Engineer: The target is a bacterial orphan protein, or possibly one domain of it: MNTLEINQKKVIETKALLLDIIKEPSRFKEDDRLRPALKSQNGLAKYTNIERGIASCTLNTLKSASEPLLVRGFTELDELRNSAKDTIESAILGDKATKSTRTGLRNKIDKLEAQLSTMQKSDFLLTVLITELRGELKKMAHSSDSSELRRAEYHRINRIIEAKLSYTLHGKT

The starting nanobody is: QVQLVESGGALVQPGGSLRLSCAASGFSIRYFAMRWYRQAPGKEREWVAGMAGFDGSTSYEDSVKGRFTISRDDARNTVYLQMNSLKPEDTAVYYCNVKTSGSYWGQGTQVTVSS

Co-folded model of the target and the binder:
């Protein structure tokens, strides 16, 4: 890739990263390289990310490369930088408030315990249903019964499974 | 040499539709932000819509959101502005713009929305 293409990719992928942060800030709260990049325009220019194809450049290079690619040039990129910074800082502060207060911690524990309990019940019931269905599939595959008898058995088994699924879904409410 | 030629401007009734074209030469529109501006008589030129280079992401001035759509045809090297639900306040000369090593403008095309 030549210098022009490297700088174009820097602009394109930096914009994409900033939009990803704004959309899902929780994914980025633990990335220590992002804090200097979001803090200043020069930090954004120096930011590297090999996996995304983001190379370091001078701030003047970032500004000049942005102008032909972005509708509002570097101003657009800088506004995204500030928005990403604000969004990730708000997510971090929300986490700290939740973790730091005794009431906040108790509420989080209660929510997680309820979610875990619901997931464990669903997982167990679905595992039982899957095990039963696999058994009935094996019986059907080895059956020498007539087509009519196999259809009758299918309808009987299916009514039982539907009842068990209704109970599973009902228990979730 | 970079050149932009707008076309498609016309007289149209309120509520009508019009599609503007900006034919580009001397560069590939795929790699550059393409912009539409307009200038009403006695007013400053104002930005209307834009499309970023490469990813083609679009943006619009608030007064035209939902009514105007910018698009491009890379094979024809042409940018379009589809204008629906036209209002008298949309009356202006419409300009296409690109910034490469310099800033380039077309000659403009007149859109008049009048009963």
């Amino acid at each position: 890739m030549n210098t022009l293409e490297i700088n174009q990719k820097k602009v394109i992928e930096t914009k994409a990263l900033l939009l990803d942060i704004i959309k899902e800030p929780s994914r980025f709260k633990e990335d220590d390289r992002l804090r200097p990049a979001l803090k200043s325009q020069n930090g954004l220019a120096k930011y590297t990310n090999i996996e995304r194809g983001i190379a370091s450049c001078t701030l003047n290079t970032l500004k000049s490369a942005s102008e032909p690619l972005l509708v509002r040039g570097f101003t657009e990129l800088d506004e995204l930088r500030n928005s990403a910074k604000d969004t990730i800082e708000s997510a971090i502060l929300g986490d700290k408030a939740t973790k730091s207060t005794r009431t906040g911690l108790r509420n989080k524990i209660d929510k997680l315990e309820a979610q875990l309990s619901t997931m464990q019940k669903s997982d167990f019931l679905l595992t039982v249903l899957i095990t039963e269905l696999r058994g009935e599939l094996k019986k059907m595959a080895h059956s020498s019964d007539s087509s009519e008898l196999r259809r009758a058995e299918y309808h009987r088994i299916n009514r039982i499974i539907e009842a068990k699924l209704s109970y599973t879904l009902h228990g979730k409410t | 040499q970079v050149q932009l030629v707008e076309s498609g401007g016309a007289l149209v009734q309120p509520g009508g539709s019009l599609r503007l074209s900006c034919a580009a030469s001397g560069f590939s529109i795929r790699y550059f932000a393409m912009r539409w501006y307009r200038q009403a008589p006695g007013k400053e030129r104002e930005w209307v819509a834009g499309m970023a280079g490469f990813d083609g992401s679009t943006s619009y001035e608030d007064s035209v959101k939902g009514r105007f759509t910018i698009s491009r045809d890379d094979a024809r090297n042409t940018v379009y502005l589809q204008m629906n639900s036209l209002k008298p306040e949309d009356t202006a000369v419409y300009y296409c713009n690109v910034k490469t090593s310099g800033s380039y403008w077309g000659q403009g095309t007149q859109v008049t929305v009048s009963s």

Analyst: Every structure and binding outcome here is a computed prediction, not a measurement.

Engineer: The first step is A52E, numbering sequentially along each chain. The binder's Ala52, in CDR2, only grazes the target's Lys15, Leu69 and Val71. Is the predicted effect on affinity positive, negative or null?

Analyst: Positive, so this becomes the template. Glu52 forms a salt bridge with Lys15, hydrogen-bonds to the Val71 backbone and rests against the target's Leu70 and Val71. The binder's Ala33 also gains contact with Leu69. These additions probably outweigh the nearby negative charge of the target's Glu76 and a lost hydrogen bond from the binder's Ser57 to Lys15.

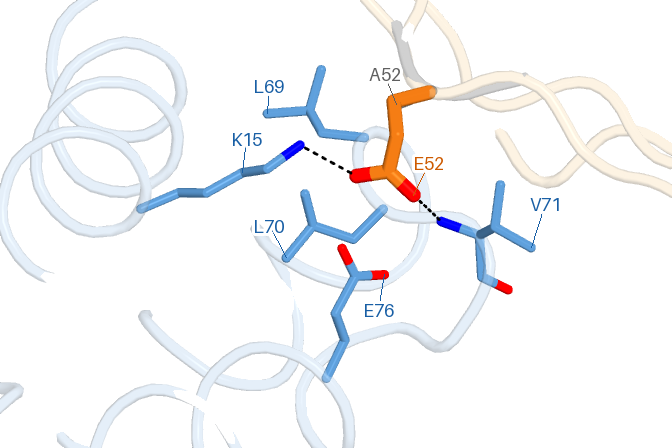
A52E with target Lys15, Leu69, Leu70, Val71 and Glu76, showing the old side chain in gray, the new in orange and target residues in blue. Only one of the repeated predictions is pictured each time, with dashes for its possible hydrogen bonds; the text follows the consensus of the predictions, so the two can differ.

Engineer: Next is G50S+D55Y, both in CDR2. Gly50 skims the target's Val71, and Asp55 has a salt bridge to its Lys15. True or false: variant and template are predicted to bind about equally?

Analyst: False; the variant is predicted to bind far worse, and no reliable pose emerges. Tyrosine gives up the charge pairing and serine may crowd Val71, but either swap could be responsible.

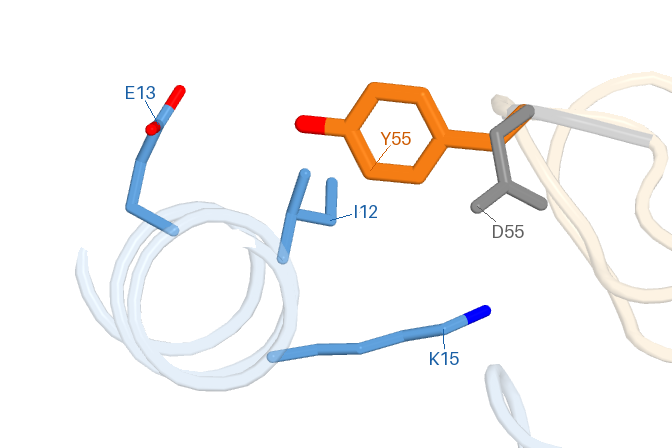
D55Y overlaid on the template's pose, with target Ile12, Glu13 and Lys15.

Engineer: In CDR1, Arg35 lies against the target's Val71 and hydrogen-bonds to the backbone of Glu67, Leu70 and Val71. In CDR2, Phe54 contacts the target's Ile12 and Leu69. What does R35K+F54S do to predicted binding?

Analyst: It weakens it, and the pose shifts. Lys35 keeps only the Val71 contact, and Ser54 only Ile12. The binder's Ser57 regains its bond to Lys15, but its Ala33 and Gly53 lose hold of Leu69. Lysine probably cannot match arginine's spread of hydrogen-bond donors, though losing the aromatic ring may matter too.

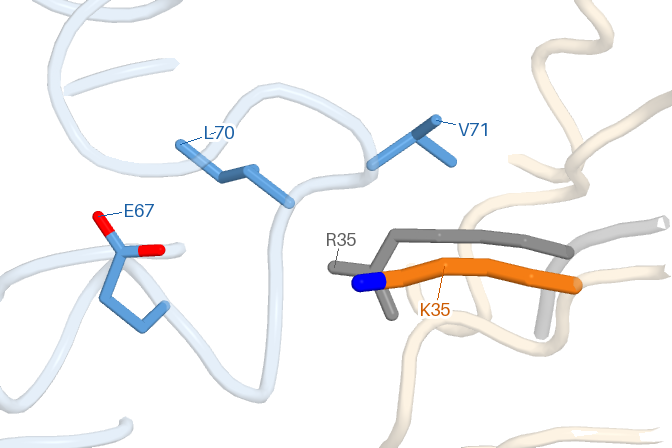
R35K with target Glu67, Leu70 and Val71.

Engineer: Phe32, in CDR1, leans on the target's Pro68, while Glu52 links to its Lys15, Leu70 and Val71. Would F32W+E52L be a predicted gain or loss?

Analyst: A large loss, with no dependable pose. Leucine cannot make glutamate's polar bonds, and tryptophan may be too bulky beside Pro68. The two effects cannot be separated.

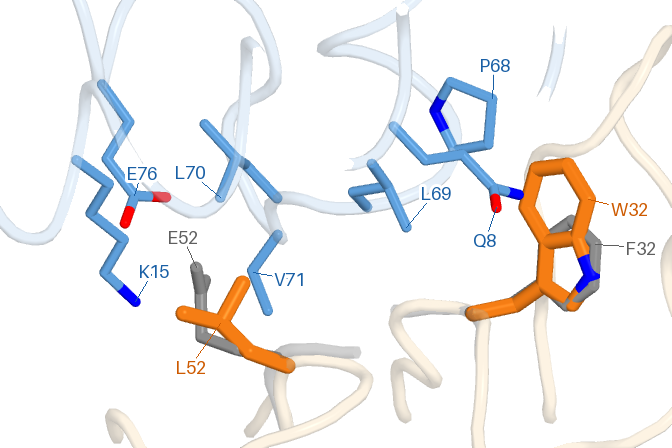
F32W+E52L overlaid on the template's pose, with target residues including Lys15, Pro68 and Val71.

Engineer: Gly53, in CDR2, shares a backbone hydrogen bond with the target's Leu69. Which way does G53S move predicted affinity, if at all?

Analyst: It stays about level, so the template stands. Ser53 keeps that bond, adds another to the Leu69 backbone and nestles against that residue. Meanwhile the binder's Ala33 and Phe54 lose their Leu69 contacts, so the changes seem to cancel.

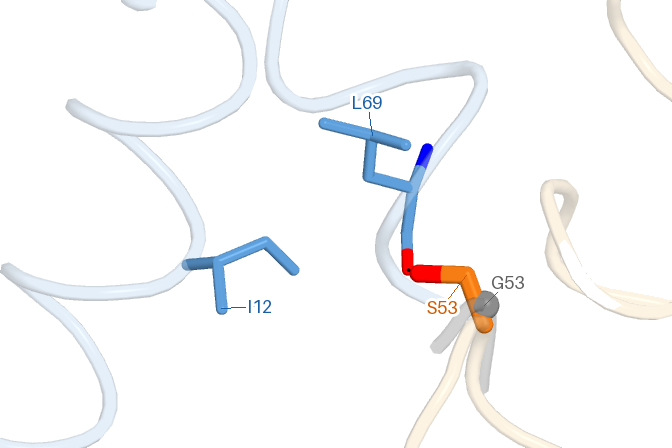
G53S with target Ile12 and Leu69.

Engineer: Tyr31, in CDR1, only brushes the target's Pro68 and Leu69. I claim Y31G leaves predicted binding about the same. True or false?

Analyst: False; it is predicted to bind better and becomes the template. Gly31 just brushes Leu69. The binder's Ser57 recovers its hydrogen bond to Lys15, while Gly53 loses its bond to Leu69. Removing a little-used ring may let the loops settle, but the contacts offer no clear explanation.

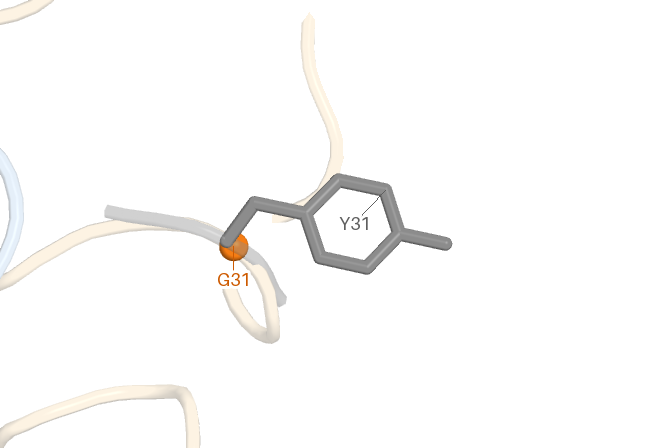
Y31G, with no target residue close enough to draw.

Engineer: Now G50S+D55E, changing the glycine that skims the target's Val71 and the aspartate paired with its Lys15. What is the expected consequence for binding?

Analyst: It becomes far weaker, without a trustworthy pose. Glutamate preserves the charge, so suspicion falls on Ser50, which both G50S variants share. However, glutamate's extra length could also spoil the fit.

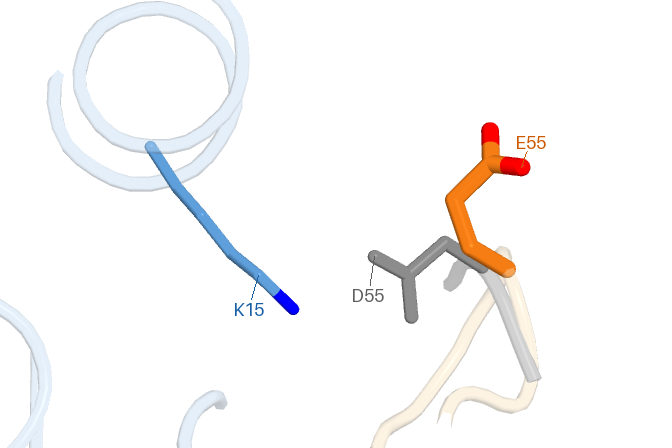
D55E overlaid on the template's pose, with target Lys15.

Engineer: F32L+G50R replaces the ring on the target's Pro68 and the glycine beside its Val71. Is that a modelled gain or loss?

Analyst: A large loss, and the binder docks differently. Leu32 now meets the target's Phe124, Thr127 and Val128, while Arg50 finds no consistent partner. Arginine may simply not fit beside Val71, though this pair alone cannot show that.

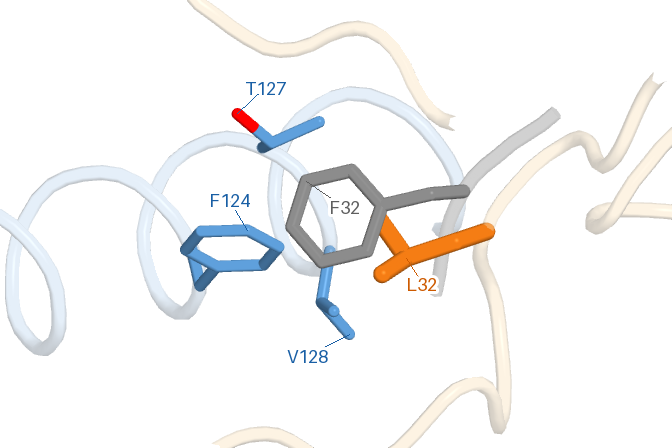
F32L with target Phe124, Thr127 and Val128, the old binder overlaid on the new pose.

Engineer: Lys99, in CDR3, forms a salt bridge with the target's Glu67. Is the predicted effect of K99A positive, negative or null?

Analyst: Strongly negative, leaving the pose uncertain. Alanine removes both the charge and most of the side chain, and is probably too short to offer another contact in return.

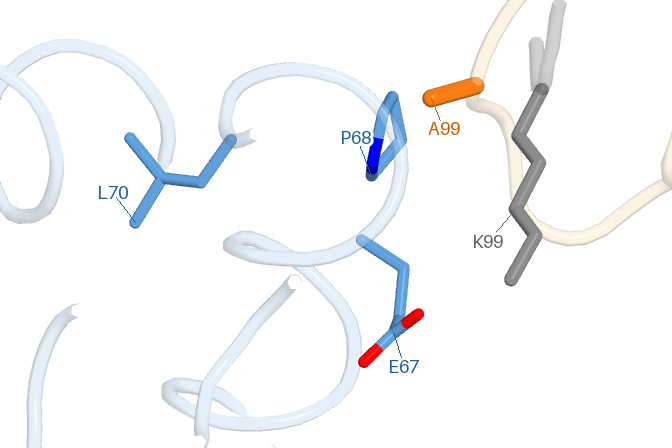
K99A overlaid on the template's pose, with target Glu67, Pro68 and Leu70.

Engineer: R35Q changes the arginine that bonds to the target's backbone at Glu67, Leu70 and Val71. True or false: predicted binding stays about equal?

Analyst: False; it is predicted to be far worse, with no convincing pose. This lone swap points to Arg35 itself. Glutamine can donate hydrogen bonds, but it is shorter and neutral, and probably cannot span the same backbone oxygens.

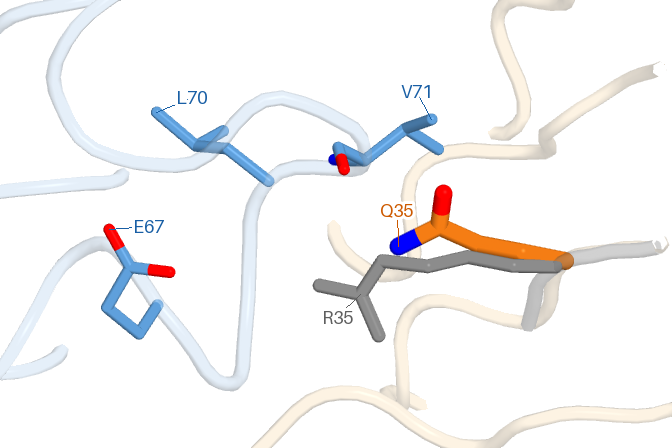
R35Q overlaid on the template's pose, with target Glu67, Leu70 and Val71.

Engineer: In this template, Phe54 sits against the target's Ile12, Leu69 and Leu70. What follows for modelled binding from F54L?

Analyst: It becomes much weaker. Leu54 reaches only Ile12, and the binder's Ser57 loses its bond to Lys15. Being hydrophobic seems insufficient here: phenylalanine's flat ring apparently bridges these residues in a way that branched leucine cannot.

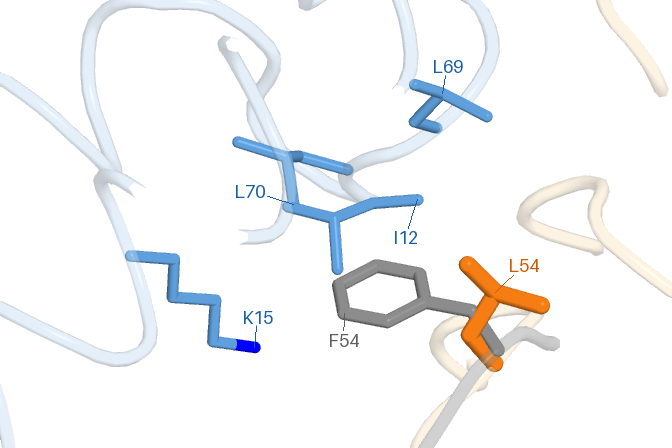
F54L with target Ile12, Lys15, Leu69 and Leu70.

Engineer: F32L+E52A replaces the ring on the target's Pro68 and the glutamate engaging its Lys15, Leu70 and Val71. Gain or loss in the predictions?

Analyst: Neither, and the template stays. The pose shifts, with Leu32 lightly touching Pro68, and Ala52 lightly touching Leu69 and Val71. The thinner contacts do not explain the tie, but it shows that Phe32 and Glu52 are not indispensable here. It also makes Arg50 the likelier cause of the F32L+G50R result.

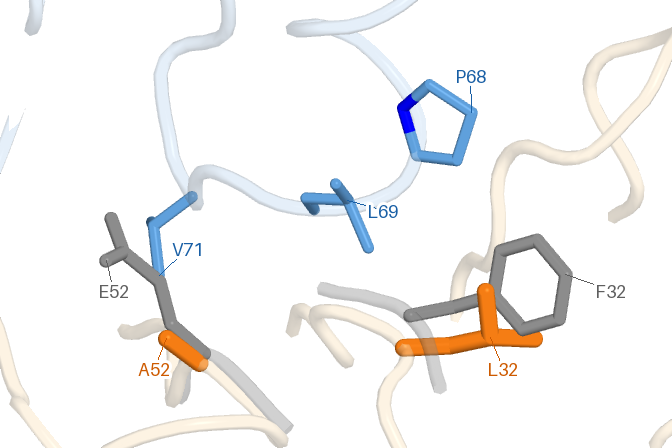
F32L+E52A with target Pro68, Leu69 and Val71, the old binder overlaid on the new pose.

Engineer: Consider R35T+S59L. Arg35 holds the target's backbone around Val71, which Ser59 in CDR2 only grazes. Is the computed effect on affinity positive, negative or null?

Analyst: Strongly negative. Leu59 settles against Val71 and the binder's Gly53 regains its backbone bond to Leu69, but Thr35 makes only a glancing contact with Val71. Losing arginine's hydrogen bonds probably dominates, leaving the value of Leu59 unknown.

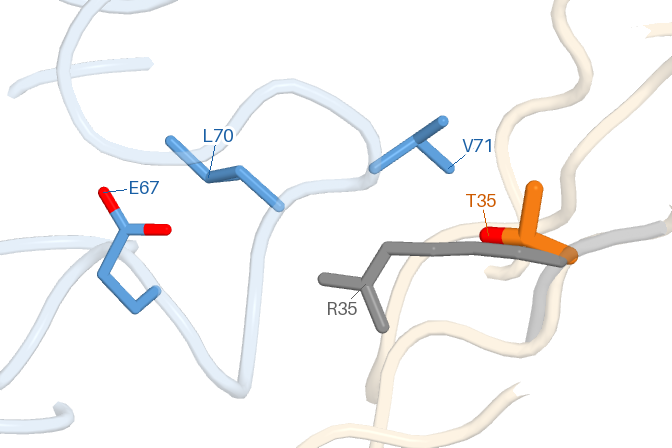
R35T with target Glu67, Leu70 and Val71.

Engineer: R35G removes the side chain that bonds to the target's Glu67, Leu70 and Val71. Suppose I say it ties with the template in predicted binding?

Analyst: That is false; predicted binding is far worse, and no pose is well supported. Glycine has nothing to reach that backbone with and probably leaves a gap beside Val71.

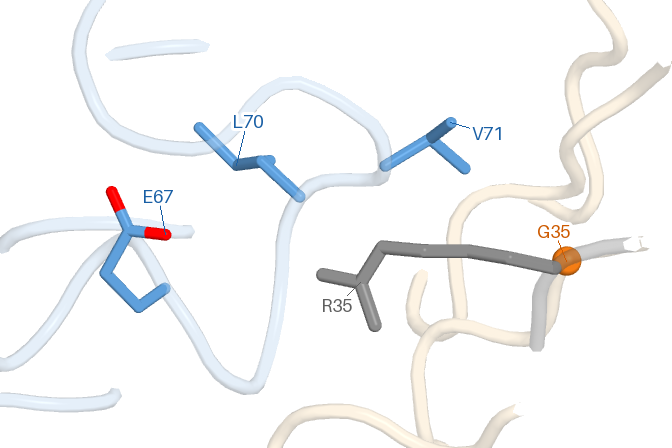
R35G overlaid on the template's pose, with target Glu67, Leu70 and Val71.

Engineer: R35S puts a small hydroxyl-bearing side chain in place of that same backbone-binding arginine. What happens to expected binding?

Analyst: It weakens greatly, again without a reliable pose. Serine is polar but probably far too short. The site appears to need arginine's reach together with its broad, charged tip.

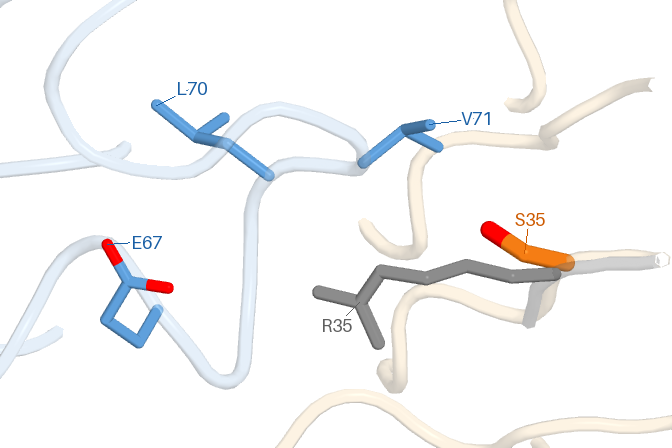
R35S overlaid on the template's pose, with target Glu67, Leu70 and Val71.

Engineer: F54W enlarges the ring lying against the target's Ile12, Leu69 and Leu70. Would that be a predicted gain or loss?

Analyst: A loss, though smaller than with leucine. Trp54 retains Ile12 but loses both target leucines. An aromatic ring may help, yet the larger one seems to fit less well than phenylalanine's.

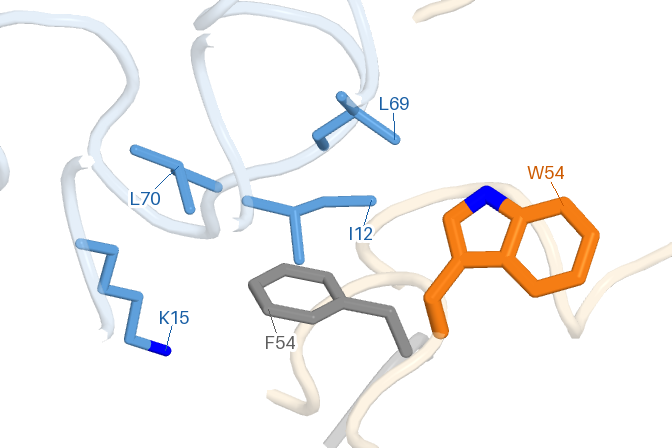
F54W with target Ile12, Lys15, Leu69 and Leu70.

Engineer: D55N neutralizes the aspartate paired with the target's Lys15. Is its predicted effect positive, negative or null?

Analyst: Strongly negative. Asn55 has no lasting target contact, and the binder's Glu52 loses its hold on Leu70 and Val71. Asparagine is nearly aspartate's shape, so the charge probably matters and may help position the rest of CDR2.

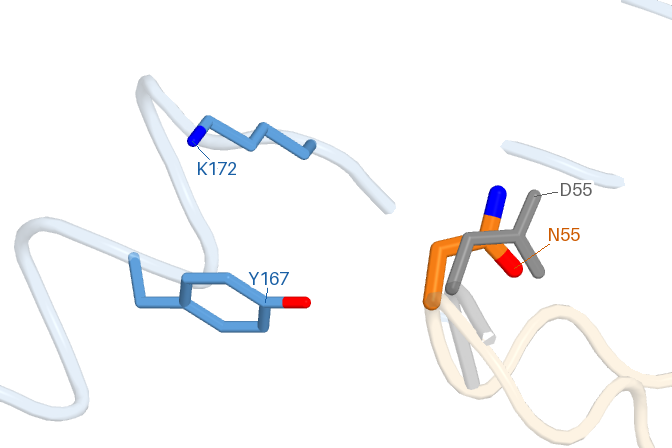
D55N with target Tyr167 and Lys172, the old binder overlaid on the new pose.

Engineer: Then G31Q+K99I. Gly31 brushes the target's Leu69, and Lys99 pairs with its Glu67. True or false: variant and template are predicted to bind about equally?

Analyst: False; the variant is predicted to bind better and becomes the template. Gln31 still only brushes Leu69, while Ile99 gives up the salt bridge and rests on the target's Pro68. That hydrophobic contact may supply what alanine could not, although neither swap can be credited alone.

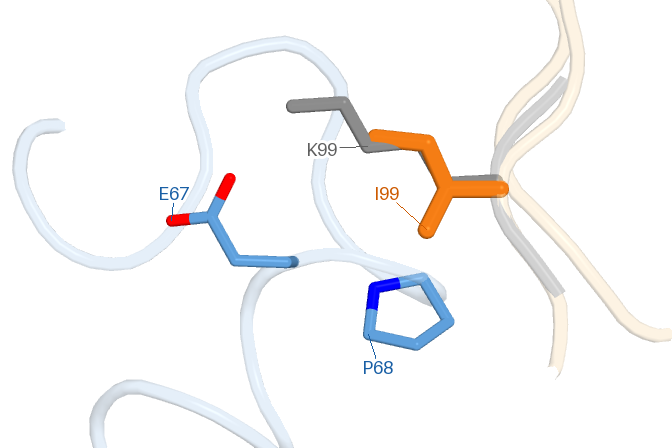
K99I with target Glu67 and Pro68.

Engineer: Which design is best overall?

Analyst: This last template, which carries Y31Q+A52E+K99I relative to the start. It is predicted to bind far better than the starting design, with a confidently modelled interface. Its sequence is: QVQLVESGGALVQPGGSLRLSCAASGFSIRQFAMRWYRQAPGKEREWVAGMEGFDGSTSYEDSVKGRFTISRDDARNTVYLQMNSLKPEDTAVYYCNVITSGSYWGQGTQVTVSS

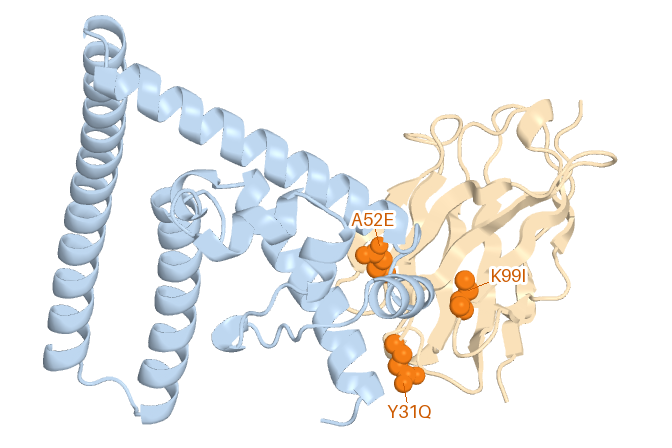
The final complex, with the target pale blue, the binder pale orange and side chains that differ from the start as orange spheres.

Engineer: So what does this target want from a binder?

Analyst: The predictions favor gripping the target's Glu67 to Val71 stretch together with its helical Ile12 and Lys15. On the binder, they favor Arg35 for bonding to that stretch's backbone, supported by Ala33 and by framework Trp47 against Val71. They favor Phe54 for the hydrophobic patch around Ile12, and negatively charged Asp55 facing Lys15, joined by Glu52 and Ser57. Glu52 helps initially, though a later paired swap removes it at no clear cost.

Around the target's Pro68, the favored design uses Phe32 and Ile99. Lysine also serves at binder position 99, apparently through Glu67, while positions 31 and 53 allow some variation.

The predictions argue against replacing Arg35, resizing Phe54, neutralizing Asp55 or trimming position 99 to alanine. Keeping Gly50 also looks prudent, although it only ever changes alongside another swap.